Student: The site on the growth inhibitor PemK mixes greasy helix and strand surfaces with acidic and basic side chains. How can an antibody Fv cover the first without stranding the charges?

Target: MPPPEPGDVINYIYLFAHEAAAGRDEGVKERPVLVIASDAMGVAVVPITTKGEARSSRSDRIPDPVARAMGLPRAGESHVVVNDVNDFDWRGHDVIDLKTGSFLYGRCPPTYFQKIVRAVQASAALITDRR

Starting Fv: VH: QVQLVQSGAEVKKPGSSVKVSCKASGYDRWLRNIHWVRQAPGQGLEWIGYIMFNYRLLEYNQNFKDKATITADESTNTAYMELSSLRSEDTAFYFCARDLYGALYWGQGTTVTVSS VL: DIQLTQSPSSLSASVGDRVTMSCKSSQSLYDSIIDKYVLAWYQQKPGKAPKLLIYWASNLESGVPSRFSGSGSGTDFTLTISSLQPEDIATYYCHQDGDGYTFGGGTKLEIK

Predicted complex (target, then binder):
Amino acid sequence: MPPPEPGDVINYIYLFAHEAAAGRDEGVKERPVLVIASDAMGVAVVPITTKGEARSSRSDRIPDPVARAMGLPRAGESHVVVNDVNDFDWRGHDVIDLKTGSFLYGRCPPTYFQKIVRAVQASAALITDRR
Amino acid sequence: QVQLVQSGAEVKKPGSSVKVSCKASGYDRWLRNIHWVRQAPGQGLEWIGYIMFNYRLLEYNQNFKDKATITADESTNTAYMELSSLRSEDTAFYFCARDLYGALYWGQGTTVTVSS
Amino acid sequence: DIQLTQSPSSLSASVGDRVTMSCKSSQSLYDSIIDKYVLAWYQQKPGKAPKLLIYWASNLESGVPSRFSGSGSGTDFTLTISSLQPEDIATYYCHQDGDGYTFGGGTKLEIK
Repeated sequence: MPPPEPGDVINYIYLFAHEAAAGRDEGVKERPVLVIASDAMGVAVVPITTKGEARSSRSDRIPDPVARAMGLPRAGESHVVVNDVNDFDWRGHDVIDLKTGSFLYGRCPPTYFQKIVRAVQASAALITDRR
Repeated sequence: QVQLVQSGAEVKKPGSSVKVSCKASGYDRWLRNIHWVRQAPGQGLEWIGYIMFNYRLLEYNQNFKDKATITADESTNTAYMELSSLRSEDTAFYFCARDLYGALYWGQGTTVTVSS
Repeated sequence: DIQLTQSPSSLSASVGDRVTMSCKSSQSLYDSIIDKYVLAWYQQKPGKAPKLLIYWASNLESGVPSRFSGSGSGTDFTLTISSLQPEDIATYYCHQDGDGYTFGGGTKLEIK
């Protein structure tokens, strides 16, 4: 399977930086994540949550039309966290297929993707290495 | 901090084309936006367009769509801007700039002079 | 696209003076993700590239003298030089990327 492209939204068992700092080495559950990089160094993703993460998180509420294009099941309740990143080698154990047989939710529209990637850079995001 | 180094000054005849390069030192993992900006002698700054390498997104100022072509080579971390059908009005300083949310970090500039 | 209007277009002052210049946007530059106004100020000397002074309306760029400051909110922004120095002769530009990528027309600063 080829790796995802930047802008893809995939199903992934995400590990937040605060969870890793508390000693966890596995994420709690699968969730949609936005691929922000996919290159020779691996795949980097940011998490999408149904409510703002209170712990040091910086997030943006995803506009409803954008959330629908991204394939998110709970449009209107989705936020992308921009100061927390997981980095992993493709494919890994944490990429989980949906009931459709694909791990892909959808694709982030280019203008919103630009906004989020710039916010990740500006937020000095914490990077958790999942290798 | 990523530094931008542009190609050297160009003197061109009307009707020809020029390709200016902008090499970024270092590798920005997920924010690879390079903007191009024009400044005619004695004039203000005018945005031409940008390229986002990692998403292959290109946007142009409408006034430059028929004049400028922006490309990139990810393997060399270099952006290019080609100006076509050069006229004397295209004589200007041309800058590339790295986009960091709300701020631009500039290359040294390339003078393009169009004269017979 | 958001329009930026700078005033005055030119300004003359003496060494040691407090200098202010204005940048007004056609709509709010507030960015809720970073909780900042996405407006930047640049200094440009003849023949040189613009140099970043202030980002996010009020954040001083590393290496820029502390006599420079930015303020403002919403649509109204100000660059201040608390005590003008001879090397501050330049044209000053504001820039935004909240909607489109636009520059103000510039304020040319001269020393009497």

Tutor: We can follow that swap by swap, comparing each step with the template, the best design so far. All structures and binding effects here are inferred by computation, not observed. Numbering is sequential along each chain; antibody residues carry VH or VL, and unmarked ones are PemK's.

Student: What does VH N54→G + VL Y37→N do?

Tutor: It is strongly favored by the calculation and becomes the template. VH N54 only grazes P6 and I36, the glycine grazes P6, and VL position 37 makes no lasting contact either way. Elsewhere, VH Y27 gains a hydrogen bond to D39, and VL I34 replaces VH Y101 against A122. Glycine may relax CDR-H2, but the contacts hardly explain so large a gain.

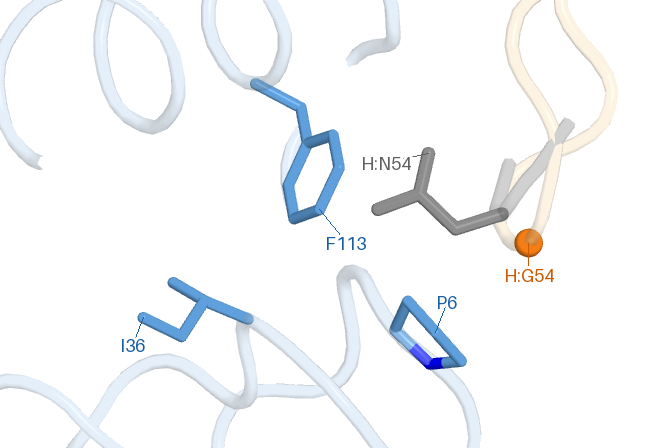
VH N54→G near P6, I36 and F113, with the old side chain gray, the new orange and target residues blue. In every panel, a dashed line is a polar contact in that particular model; the text goes by what most predictions agree on, which may be fewer bonds.

Student: And VH R29→D + VH L31→F + VH Y50→D + VL G98→V?

Tutor: That comes out far behind in the prediction, with no reliable binding pose. In the template, VH R29 forms salt bridges with D39 and D87, so an aspartate would plausibly be repelled. VH L31's packing on R118 and Q121 and VH Y50's hydrogen bond to Q114 are also at stake.

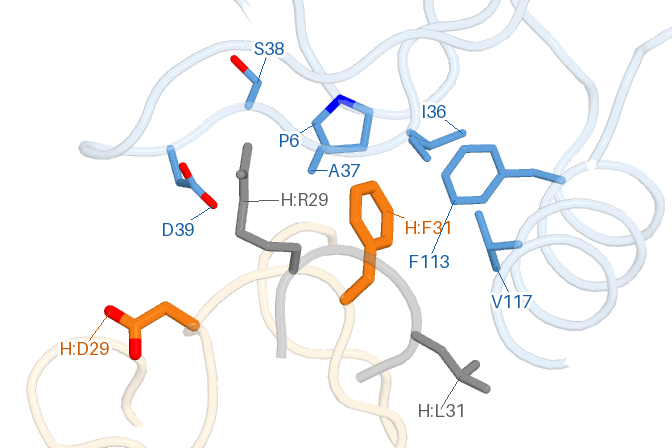
VH R29→D and VH L31→F overlaid on the template's pose, near I36, D39 and V117.

Student: How about VH Y27→R + VH Y50→F + VH L57→Y + VH Y101→S?

Tutor: The calculation disfavors it. VH R27 gives up the tyrosine's contacts with D39 and M41, despite a charge suited to D39. VH F50 lacks the hydroxyl that bonded to Q114, and VH S101 no longer packs on R118. VH Y57 lies on P110 as the leucine did, so the other swaps are likelier causes.

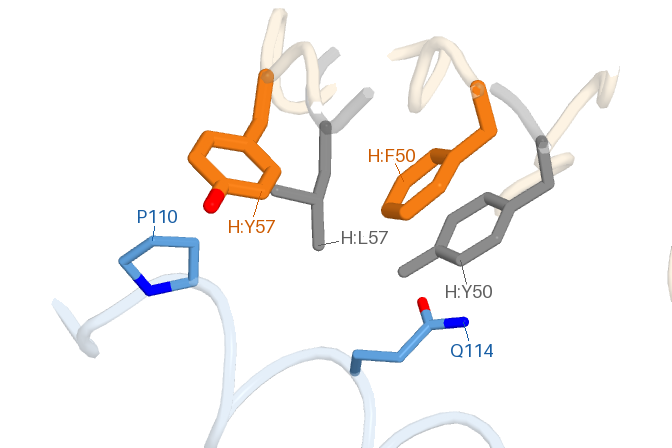
VH L57→Y and VH Y50→F beside P110 and Q114.

Student: Next is VH Y55→F + VH D99→S + VH Y101→K + VL I34→L.

Tutor: It is predicted to impair binding, and the pose moves. VH Y55 rests on G7, R107, P110 and F113 and bonds to the C108 backbone; phenylalanine sits on I36, A37 and V117 instead, suggesting that the hydroxyl locates the ring. VH S99 loses the salt bridge to R118, VH K101 leaves R118 for Q121 and A124, and VL L34 loses a backbone bond to R58.

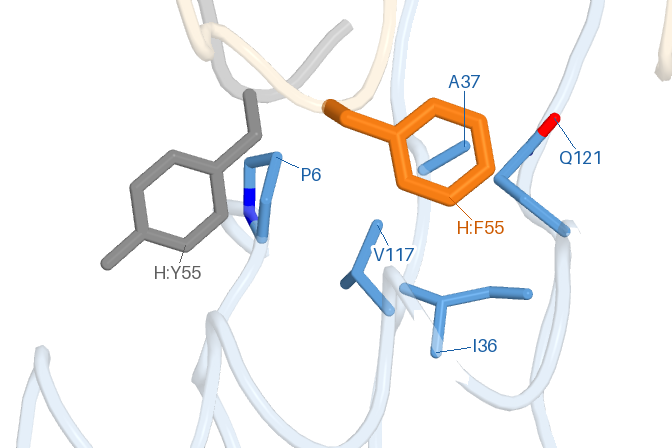
VH Y55→F near I36, A37 and V117, with the old binder overlaid on the new pose.

Student: What about VH R29→Y + VH W30→V + VH Y50→N + VL I34→L?

Tutor: Strongly disfavored by the calculation, with no convincing complex. VH W30 covers a hydrophobic patch of I36, A44, V85, V120 and I127, which valine is probably too small to fill. VH position 29 also loses its charge, so the blame can't be assigned.

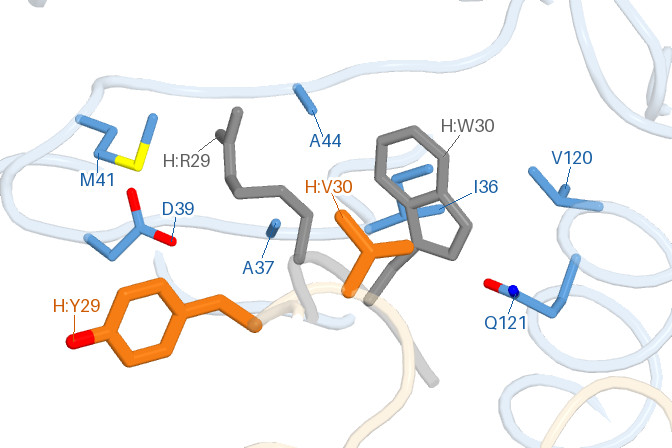
VH R29→Y and VH W30→V overlaid on the template's pose, near I36, D39 and V120.

Student: And VH L57→Y + VH D99→Y + VH L100→N + VL D35→G?

Tutor: This comes out ahead in the prediction and is the new template. In CDR-H3, VH Y99 trades the salt bridge with R118 for packing and a hydrogen bond; an aromatic ring can lie along an arginine while its hydroxyl meets the polar end. VH N100 bonds to Q121, where leucine only packed. VH Y57 stays on P110, and VL position 35 still just brushes R58. No single swap can claim the gain.

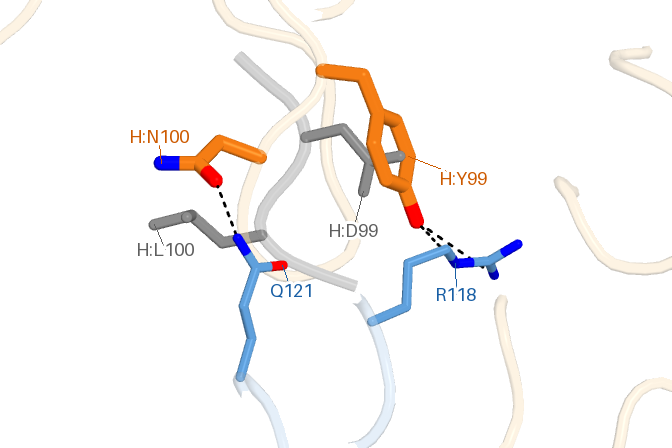
VH D99→Y and VH L100→N beside R118 and Q121.

Student: What happens with VH Y57→D + VL S32→D?

Tutor: The pair is predicted to impair binding. VH D57 keeps touching P110 and adds a salt bridge to R107. However, VL D32 loses serine's backbone bond to R58 and sits near the like-charged D60, which may outweigh that addition.

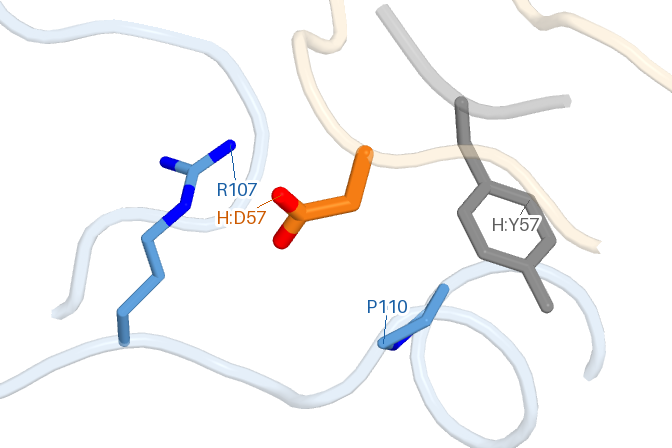
VH Y57→D beside R107 and P110.

Student: And VH M52→S + VL W56→M?

Tutor: It falls far behind in the prediction. VH M52 packs against F113 and Q114, and VL W56 against A122, whereas neither replacement holds a contact. Both are smaller, so lost hydrophobic coverage is a reasonable reading.

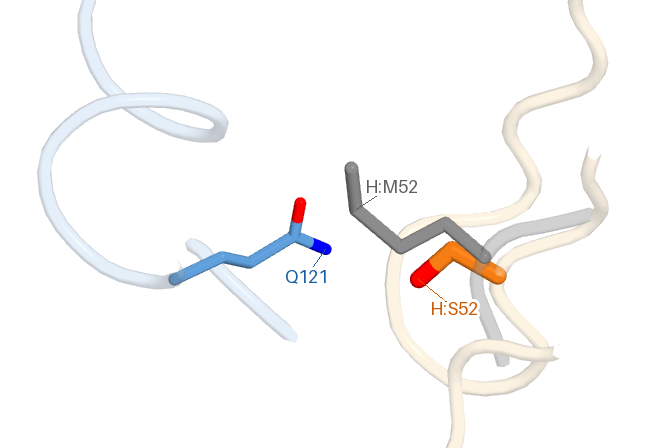
VH M52→S with Q121, the old binder overlaid on the new pose.

Student: How does VH Y55→V + VL K36→R fare?

Tutor: It is predicted to impair binding severely, and no dependable pose emerges. Valine has neither the ring that lies on P110 and F113 nor the hydroxyl that reaches C108. The VL swap, beside A122, keeps its charge and looks milder, though it isn't tested alone.

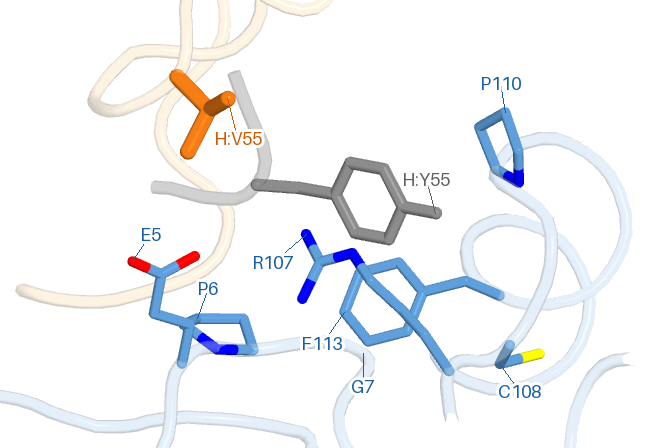
VH Y55→V overlaid on the template's pose, near R107, C108, P110 and F113.

Student: Then VH R29→Q + VH Y50→I + VH Y55→W + VL I33→L?

Tutor: The calculation heavily disfavors it and cannot place the antibody with confidence. VH Q29 cannot form salt bridges, VH I50 has no hydroxyl for Q114, and VH W55 may not fit the tyrosine's niche. VL I33's fit against D60 and K115 could suffer too.

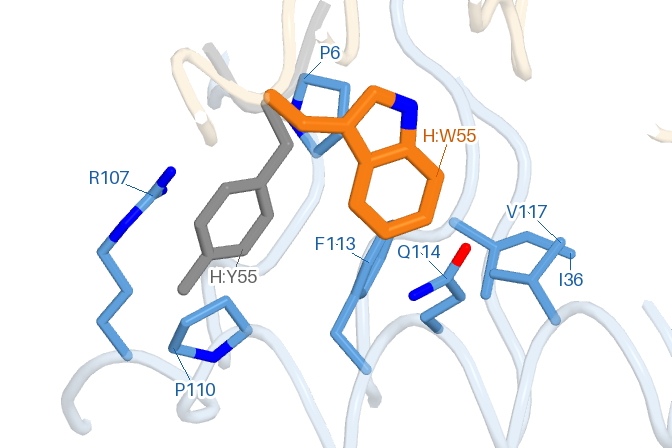
VH Y55→W overlaid on the template's pose, near R107, P110 and F113.

Student: What of VH R29→S + VH N33→H + VH Y50→W + VL S32→I?

Tutor: That lands far behind in the prediction, again without a trustworthy pose. Serine offers D39 and D87 no countercharge. VH N33 and VH Y50 both bond to Q114, and bulkier replacements may spoil that geometry, while VL S32's bond to R58 is also at risk.

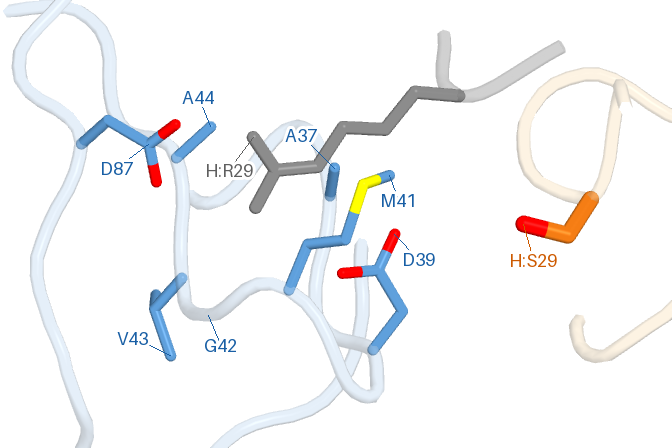
VH R29→S overlaid on the template's pose, near D39, M41 and D87.

Student: And VH N100→S + VL D97→R?

Tutor: Binding is predicted to be greatly impaired, in a shifted pose. VL D97 forms a salt bridge with R118; its replacement only packs there, putting positive against positive. The shorter VH S100 also loses the bond to Q121.

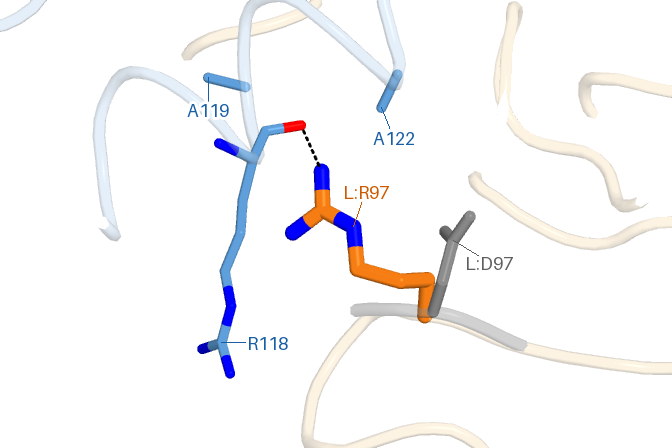
VL D97→R near R118, A119 and A122, with the old binder overlaid on the new pose.

Student: How about VH R56→W + VL S32→E + VL I34→E + VL Y101→T?

Tutor: It is strongly disfavored by the calculation, and the antibody shifts. VL E34 gains a salt bridge to R58 but abandons isoleucine's packing on K115 and R118. VH W56 loses the salt bridge to E5, VL E32 the bond to R58, and VL T101 the bond to Q114. The new charge pair apparently can't compensate.

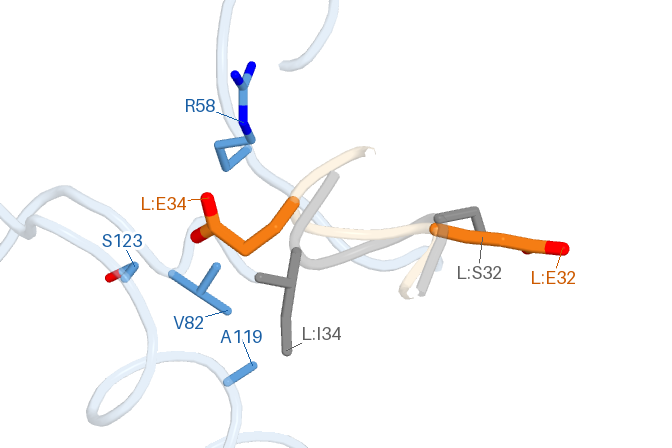
VL I34→E and VL S32→E near R58 and S123, with the old binder overlaid on the new pose.

Student: And VH Y55→F + VH Y101→K + VL G35→D + VL G98→S?

Tutor: This comes out far behind in the prediction. VL D35 pairs with R58 and VL S98 makes a backbone bond to R118, but VH F55 holds none of the tyrosine's contacts. VH K101 keeps a backbone bond to Q121 without the packing. Both phenylalanine variants also carry that lysine, so their effects can't be separated.

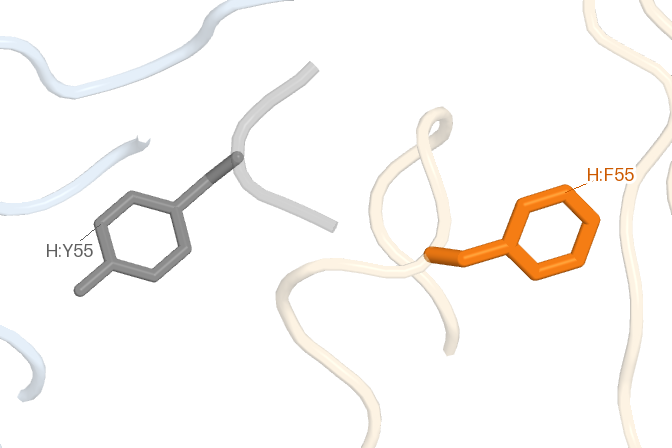
Close-up of VH Y55→F, with the old binder overlaid on the new pose.

Student: Which design is best overall?

Tutor: The template carrying VH N54→G + VH L57→Y + VH D99→Y + VH L100→N + VL D35→G + VL Y37→N. It is predicted to bind far better than the start, with a confidently modelled interface.

Final Fv: VH: QVQLVQSGAEVKKPGSSVKVSCKASGYDRWLRNIHWVRQAPGQGLEWIGYIMFGYRYLEYNQNFKDKATITADESTNTAYMELSSLRSEDTAFYFCARYNYGALYWGQGTTVTVSS VL: DIQLTQSPSSLSASVGDRVTMSCKSSQSLYDSIIGKNVLAWYQQKPGKAPKLLIYWASNLESGVPSRFSGSGSGTDFTLTISSLQPEDIATYYCHQDGDGYTFGGGTKLEIK

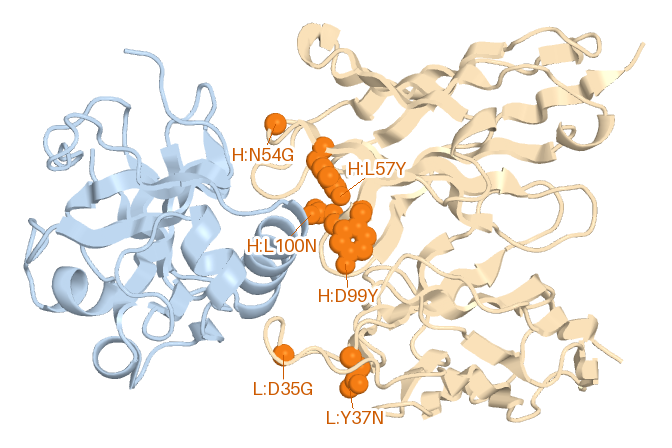
The final complex, with PemK pale blue, the Fv pale orange and side chains that differ from the start as orange spheres.

Student: So what does PemK want from a binder?

Tutor: Since the swaps come in groups, these are inferences. The predictions favor arginine at VH 29 for D39 and D87, tryptophan at VH 30 for the patch around I36, methionine at VH 52 on F113, and tyrosine at VH 55 for P110 and the C108 backbone.

Along the helix, they favor hydrogen-bonding partners: VH N33, VH Y50 and VL Y101 for Q114, and VH N100 for Q121. R118 suits the ring of VH Y99 together with the acid of VL D97, while VL S32, VL I33 and VL I34 hold R58 through backbone bonds.

They disfavor shrinking the hydrophobic anchors, stripping the bonding hydroxyls, and placing like charges near D39, D60 or R118. New salt bridges do not rescue designs that give up established packing and hydrogen bonds.